The binder covered a loop-rich surface of an S-adenosylmethionine-dependent methyltransferase domain-containing protein from Verrucomicrobiota, where exposed aromatic and aliphatic side chains lay among charged ones. The starting design was a three-helix minibinder of 71 residues. All structures and outcomes described here were computational predictions, and none was confirmed by experiment.

Target sequence: MPLNVQTLSAKWGDYALLDSGGRLKLERFGDCVVVRSEPKAWWSPARKSLWDSADARYFDDDKKSARWEFFKKVSPPKLKFGKVEFLTKFMDGSKHLGVFPEQKPHWEFIMSMAGAFGAKLAKAGLPPRRPTLLNLFGYTGAATLAAAAAGYEAVHVDASKPSVEWARRNQAASGLGSAPIRWIVDDALKFAAREARRGRKYDAIVLDPPAFGRGPKNELWKLEKMLPELLGACSRILSDTPLFVLMTLYSIDASPIMAANVLCERFGARAGFSAECGELVLEPEDGLSYPLPLSIWASASFA

Starting binder: MTAKEIKKILENYIPKDAKDFYEEIKELLEEYFPEFILFLKNLYDGDPDFGDMTEEEVIVEFFYFLSIKFR

The two are predicted to dock like this:
């Protein structure tokens, strides 16, 4: 049975996609214009002369000298989305600046769902409380901080200690130091399993699992083999007043319908269940350039 | 910990008789190890000891690097 497949477009004030093509993208982060590799951009650039305005470019033709080159004097910009602030960093060895701007529609979705939680509790005859959100594979904290800014109690899990430290710097920059956030350096599956044993529950779960990783006994796994186990753990810690499960998948050769199907299989028996899926897309600033698809996503919602 | 030691830790994590998926990881290690070392240096702000990572943390950071490499 076909599911509703939709494109979620990201456009915001401190970030713009300016052009793409030739396996490159031209982007503005704050006031800094950069060129980065984009293997998915198989088309030709629409605005070739605009690329001469770039302030910096990431070069990775030679892995030993993969680096940012600066054509103008720049500082890593700080980006703002509502109350959330992102500290960026130009890192040799990585094209990434510490934020995935295509995820903005998901930050907005997380924040909008906080408003629905009070009514859900009232209809269930329950006293008001903050919704709780678990962010598995939380990276530098964008979803966690968006949730905290919207009134969730948040738990942020990432196995990379420097990534969690970066997220904590973003918390400080956002002025959210007093927000109820738990910062956890741990494997996501191990943490979720431990939470289930402890009887902990979450109203919302966000996950951005990698295409491959390690299991509880240090075995390598591909996502397609381990995702059912991960979602099984998530189902055991989803509360009796659930808001959503939101899953984002990069770097896999699969349809967003596949992502919806695995959520339907795991959560479809829950009351009020509905599923959505699609692609996260960077919408270009003008109408001459092409939209850039970057990841697939699926969500489970519970009315 | 030196770059050479880091590579040995990652090579030892992969079974010597690697096949299928482990062979894919072995190929990625050989291709992207130099870029991974630059990433680590920048992630740890140039710390010559890579923040005194344990063997477990080396493996974690390598898969973290791979997880975002192709985004």
């Amino acid at each position: 049975m076909p599911l509703n497949v939709q494109t979620l477009s990201a456009k915001w004030g401190d970030y713009a996609l300016l052009d793409s093509g030739g396996r490159l993208k031209l982007e503005r982060f704050g006031d800094c214009v950069v060129v980065r590799s984009e293997p998915k951009a198989w088309w030709s650039p629409a605005r070739k002369s605009l690329w001469d305005s770039a302030d910096a470019r990431y070069f990775d033709d030679d892995k030993k000298s993969a680096r940012w080159e600066f054509f103008k004097k720049v500082s890593p910009p700080k980006l703002k989305f509502g109350k959330v602030e992102f500290l960026t960093k130009f890192m040799d060895g990585s094209k990434h600046l510490g934020v995935f701007p295509e995820q903005k529609p998901h930050w907005e979705f997380i924040m909008s769902m906080a408003g629905a939680f009070g009514a859900k509790l009232a209809k269930a005859g329950l006293p008001p409380r903050r919704p709780t959100l678990l962010n598995l594979f939380g990276y530098t904290g964008a979803a966690t901080l968006a949730a905290a800014a919207a009134g969730y109690e948040a738990v942020h899990v990432d196995a990379s200690k420097p990534s969690v430290e970066w997220a904590r710097r973003n918390q400080a920059a956002s002025g959210l130091g007093s927000a109820p956030i738990r910062w956890i350096v741990d494997d996501a599956l191990k943490f979720a399993a431990r939470e289930a044993r402890r009887g902990r529950k979450y109203d919302a779960i966000v996950l951005d699992p990698p295409a491959f990783g390690r299991g509880p006994k240090n075995e390598l796994w591909k996502l397609e083999k381990m995702l059912p186990e991960l979602l099984g753990a998530c189902s055991r810690i989803l509360s009796d007043t659930p808001l959503f499960v939101l899953m984002t998948l990069y770097s896999i050769d699969a349809s967003p319908i596949m992502a919806a199907n695995v959520l339907c299989e795991r959560f479809g028996a829950r009351a009020g269940f509905s599923a959505e899926c699609g692609e996260l897309v960077l919408e270009p600033e003008d109408g001459l350039s092409y939209p850039l698809p970057l990841s697939i996503w699926a969500s489970a919602s519970f009315a | 910990m030196t770059a050479k030691e880091i590579k040995k830790i990652l090579e030892n994590y992969i079974p010597k008789d690697a096949k299928d998926f482990y062979e894919e990881i072995k190929e990625l290690l050989e291709e992207y190890f130099p870029e991974f070392i630059l990433f680590l240096k920048n992630l740890y702000d140039g710390d010559p000891d890579f923040g005194d990572m344990t063997e477990e943390e080396v493996i974690v950071e390598f898969f973290y690097f791979l997880s975002i490499k192709f985004r």

Substitutions always refer to the binder. Each candidate was built on the running best, initially the starting design, and compared with it.

## Candidate 1: positions 21 and 66

F21->M with L66->Y produced a large predicted loss. F21, in the loop after helix 1, had rested against target F212, L220, W221 and K222, while L66 in helix 3 also touched F212. The variant could not be placed reliably on the target. Disturbing this hydrophobic patch from two sides was a possible cause.

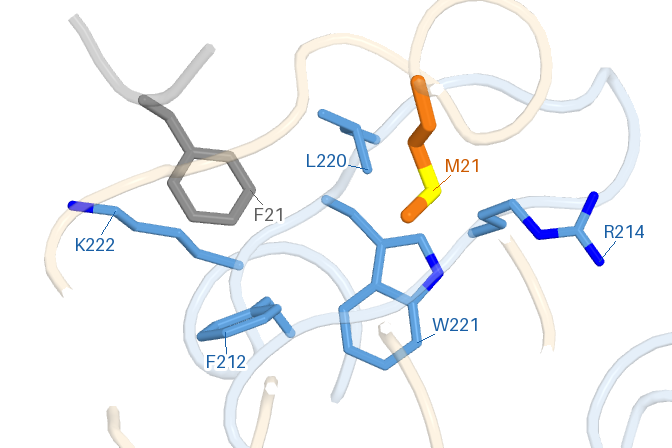
F21->M is overlaid on the earlier pose near target F212, L220, W221 and K222, with the old side chain gray, the new one orange and target residues blue. Throughout, dashed lines are the polar contacts of just the one model drawn; a bond that most other predictions lack is treated as absent in the text.

## Candidate 2: positions 65 and 66

F65->M and L66->M, neighbours in helix 3, gave a large predicted loss. F65 had only grazed target G93, whereas L66 had met F212. No dependable binding geometry emerged. Both replacements were hydrophobic, so side-chain shape may have mattered, either at the interface or within the binder's fold.

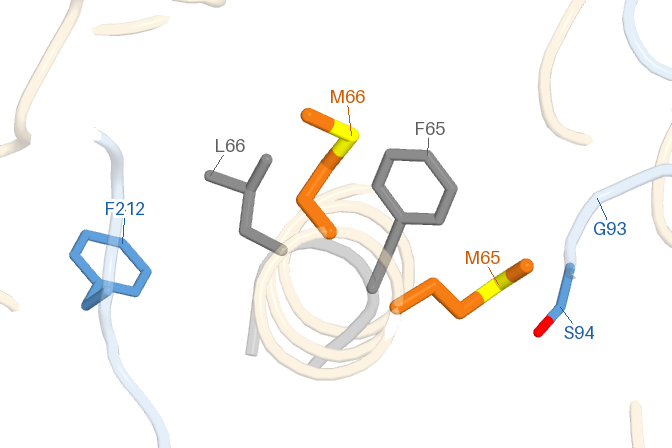
F65->M and L66->M are shown with target G93, S94 and F212.

## Candidate 3: positions 42 and 68

N42->S with I68->L brought a predicted gain and became the running best. In helix 2, the smaller serine retained the backbone-mediated hydrogen bonds to target K89 and D92 and the contact with M91, which binder F39 and L43 now also reached. In helix 3, leucine preserved the contacts with target H96 and F100 and added Y139. A closer fit at either site could have accounted for the gain.

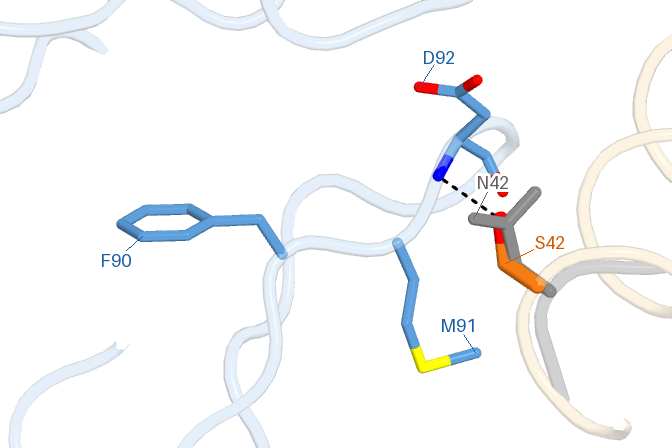
N42->S is shown beside target F90, M91 and D92.

## Candidate 4: positions 61 and 65

A large predicted loss followed E61->Q and F65->N, both in helix 3. E61 had hydrogen-bonded to target S160 and leaned against P162, while F65 had hardly reached G93. The variant's placement was too uncertain to interpret. Glutamine can still form hydrogen bonds, which cast some suspicion on the polar replacement of F65, although removing the charge at 61 could also have mattered.

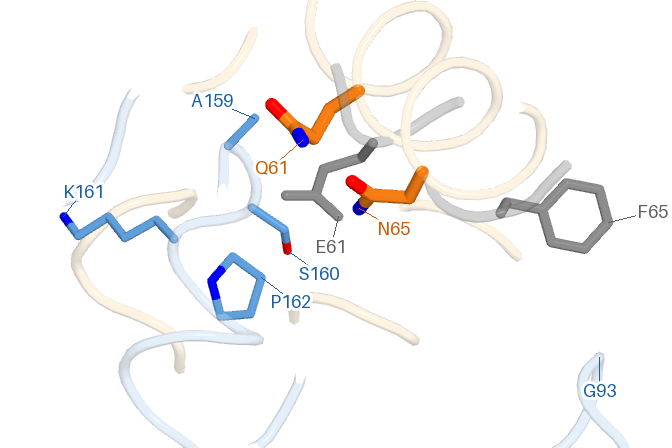
E61->Q and F65->N are overlaid on the earlier pose near target G93, S160 and P162.

## Candidate 5: positions 21 and 68

F21->N and L68->M left predicted binding essentially unchanged, and neither was kept. Of the target residues that F21 had covered, asparagine touched only L220. Methionine retained the backbone hydrogen bond to target H96 and lay against F100 and Y139. New hydrogen bonds from binder Y13, I14 and K16 to target N218 may have compensated for the missing ring, which was evidently not indispensable.

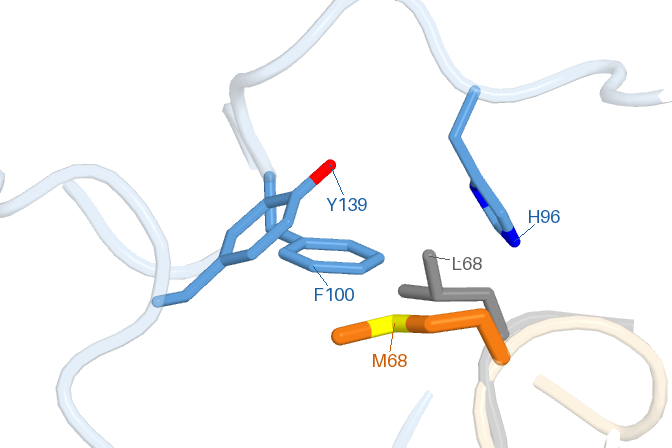
L68->M is shown with target H96, F100 and Y139.

## Candidate 6: positions 13 and 39

Y13->E together with F39->R caused a large predicted loss. Y13, in helix 1, had contacted target R214 and N218, but glutamate made no lasting contact. In helix 2, arginine stayed beside target G93 and S94 but gave up M91. Binder F21 also left target F212, W221 and K222. Exchanging two rings for charges may have weakened the nonpolar packing, though their separate effects were unresolved.

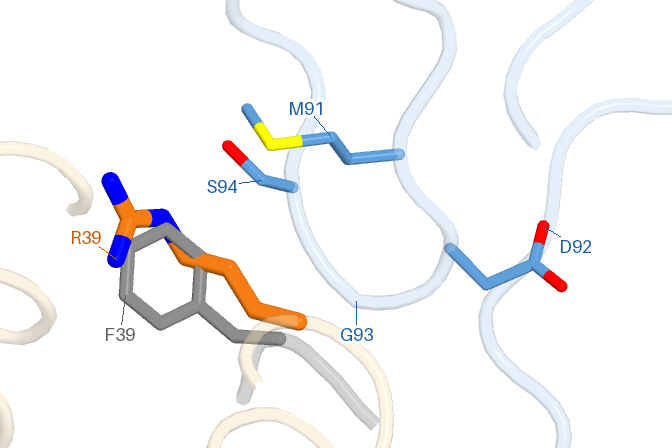
F39->R is shown against target M91, D92, G93 and S94.

## Candidate 7: positions 42 and 68

With S42->Y and L68->R, the predicted loss was large. S42 had sat close to target K89, M91 and D92, and L68 among H96, F100 and Y139. The variant yielded no trustworthy complex. Tyrosine may have been too bulky for the first site, or arginine poorly suited to the aromatic surroundings of the second.

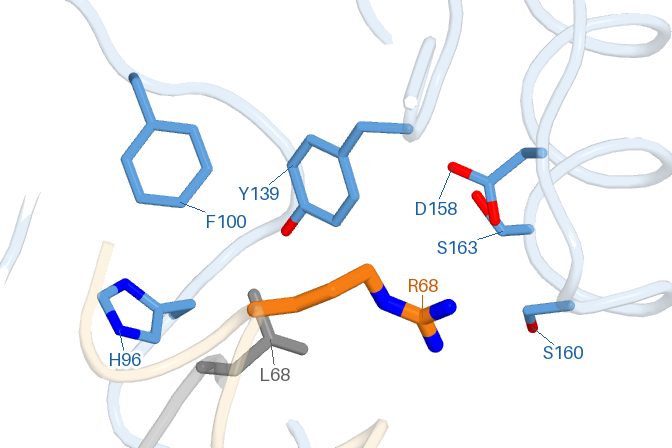
L68->R is overlaid on the earlier pose near target H96, F100 and Y139.

## Candidate 8: positions 31 and 56

E31->Q and E56->G made no appreciable predicted difference and were not retained. E31 in helix 2 had formed a salt bridge with target K63, and E56 in helix 3 another with R214. Both bridges disappeared, as did one between binder K69 and target D60. These charge pairs apparently contributed little, as is common where water competes for them.

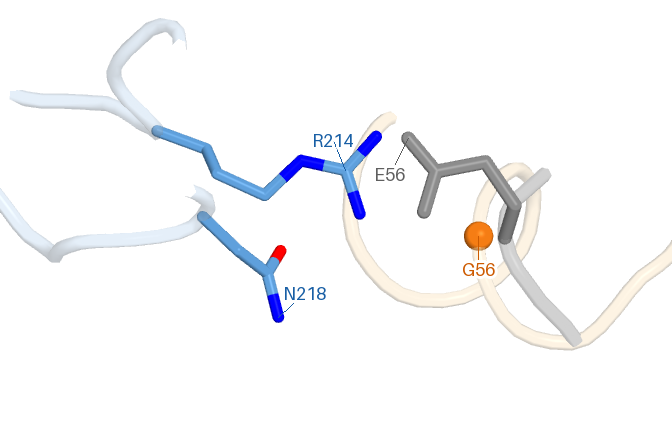
E56->G is shown near target R214 and N218.

## Candidate 9: positions 13 and 42

The outcome of Y13->G with S42->T was neutral, with no predicted gain or loss, and the running best stood. Threonine, another small polar residue, reproduced the serine's contacts with target K89, M91 and D92. Glycine only brushed target N218, but binder P15 now met R214, N218 and E219, perhaps standing in for the tyrosine. Removal of that ring alone therefore seemed insufficient to explain candidate 6.

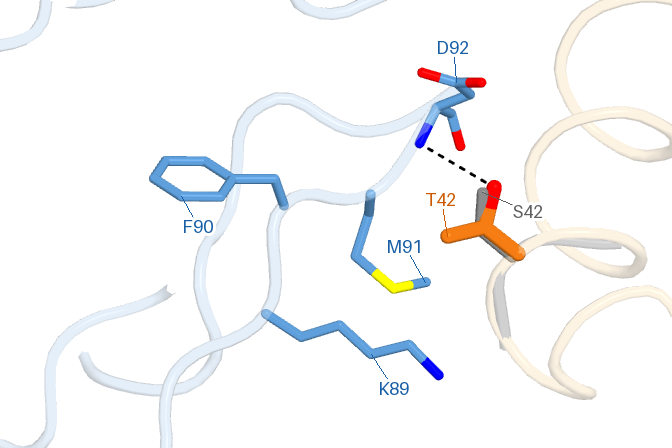
S42->T is shown beside target K89, M91 and D92.

## Candidate 10: positions 17 and 56

D17->N and E56->D yielded a predicted gain, and both entered the running best. D17, in helix 1, had made no persistent contact. N17 lay against target E219 and formed a backbone-to-backbone hydrogen bond with L220, plausibly because a neutral amide could approach the glutamate without repulsion. D56 kept the salt bridge to target R214. Binder Y13 and Y64 also gained hydrogen bonds to target L220 and S163, respectively, so the credit could not be assigned to one substitution.

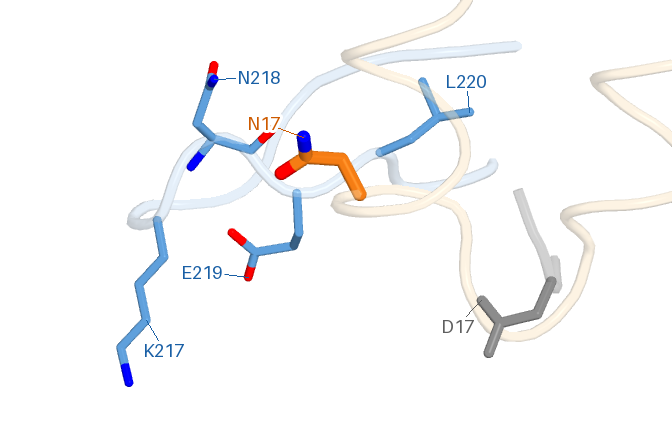
D17->N is shown near target N218, E219 and L220, with the old binder overlaid on the new pose.

## Candidate 11: positions 68 and 70

L68->V with F70->M, near the end of helix 3, had little predicted effect and was set aside. Valine held on to target H96 but no longer reached Y139. Methionine retained target F212 while losing the phenylalanine's contacts with A211 and S251. Both sites seemed to tolerate some variation among hydrophobic side chains.

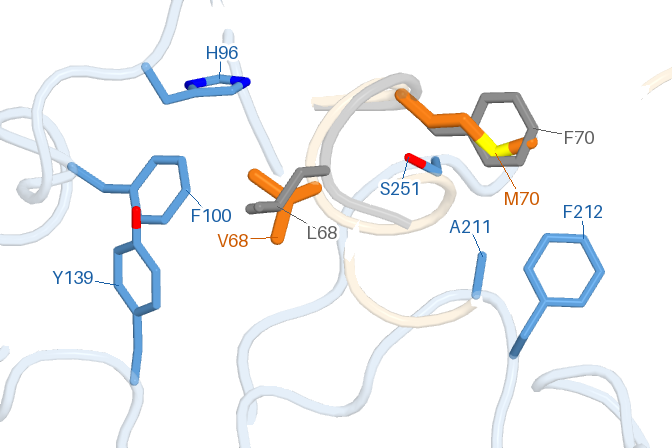
L68->V and F70->M are shown with target H96, Y139, A211, F212 and S251.

## Candidate 12: positions 64 and 67

Predicted binding held level after Y64->A and S67->Y in helix 3, so the running best remained. Alanine gave up the contacts with target Y139, D158 and S163 and scarcely reached S160. Y67 lost the serine's hydrogen bonds to the target backbone at A211 and F212, but kept P210 and hydrogen-bonded to D208. A tyrosine added one helical turn away may have offset the one removed.

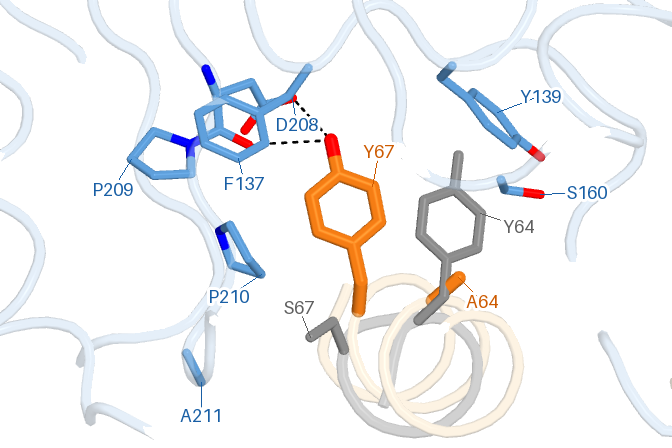
Y64->A and S67->Y are shown with target Y139, S160, D208 and P210.

## Candidate 13: positions 65 and 66

F65->H and L66->F resulted in a predicted loss. Histidine gained a hydrogen bond to the backbone of target G93, and phenylalanine still touched F212, so the local contacts did not explain the outcome. Farther away, binder Y13 lost its hydrogen bonds to the target backbone at N218 and L220, and N17 left E219. Altered packing between the binder's helices might have shifted helix 1.

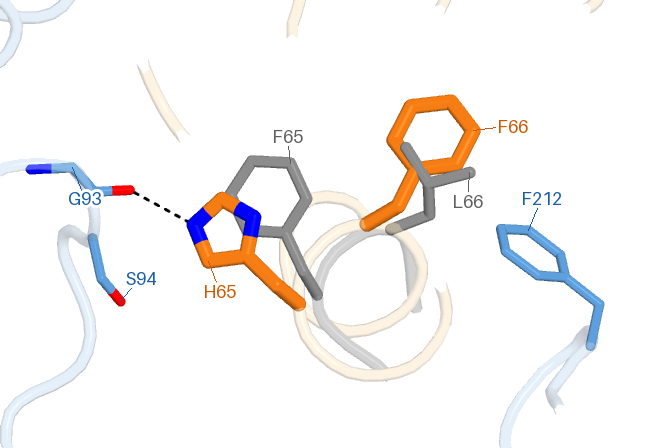
F65->H and L66->F are shown with target G93, S94 and F212.

## Candidate 14: positions 35 and 70

E35->K combined with F70->V led to a predicted loss. In helix 2, lysine turned a like-charge approach to target D60 into a salt bridge, but forfeited the hydrogen bonds to Y58 and K63. Valine kept target S251 but lost A211 and F212, the latter of which methionine had retained in candidate 11. Helix 1 lost the same contacts as in candidate 13. The new charge pair apparently could not make up for these changes.

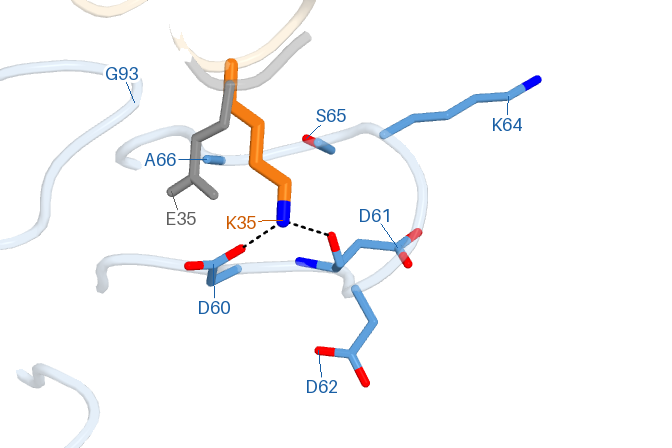
E35->K is shown near target D60, K64, A66 and G93.

## Candidate 15: positions 21 and 38

For F21->A with L38->H, the result was a predicted loss. Alanine no longer reached target L220 or K222, whereas asparagine in candidate 5 had at least kept L220. In helix 2, the more polar histidine touched target D92 but lost the leucine's contacts with S65 and A66. Binder Y13 and N17 again shifted. Reduced nonpolar contact at either substituted site could have contributed.

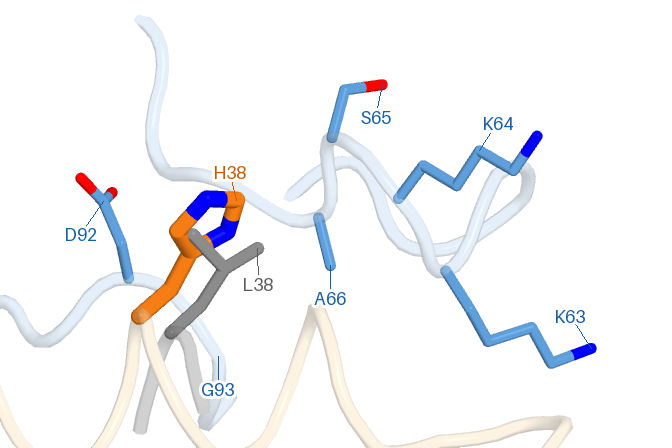
L38->H is shown near target S65, A66 and D92.

## The design and its target

The best design overall was candidate 10, which carried D17->N, N42->S, E56->D and I68->L. It showed a predicted gain over the start and a confidently modelled interface.

Final binder: MTAKEIKKILENYIPKNAKDFYEEIKELLEEYFPEFILFLKSLYDGDPDFGDMTEDEVIVEFFYFLSLKFR

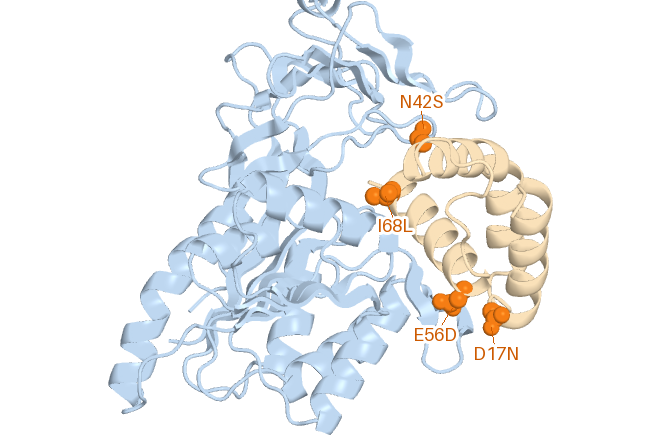
The final complex is shown with the target pale blue, the binder pale orange and side chains that differ from the start as orange spheres.

Because substitutions came in pairs, preferences at single positions remained inferences. The predictions favored hydrophobic cover of target F212 and L220, supplied by binder F21, I25, F63, L66 and F70, with a neutral N17 beside target E219. They favored a small polar residue at binder position 42, flanked by nonpolar L38 and F39, against the target's K89 to S94 loop. At binder position 68, leucine suited target H96 and Y139, and methionine or valine was tolerated. Binder E35 and E61 supplied hydrogen bonds to target Y58 and S160, and both seemed worth keeping.

The predictions argued against charges at binder positions 13, 39 and 68, a bulky ring at 42, and very short side chains at 21 and 70, although each was tested only alongside another change. Every candidate that altered binder F65 or L66 suffered a predicted loss, even though F65 scarcely met the target. Overall, the models favored close nonpolar fit and hydrogen bonds to the target's backbone, and seemed to depend less on individual salt bridges.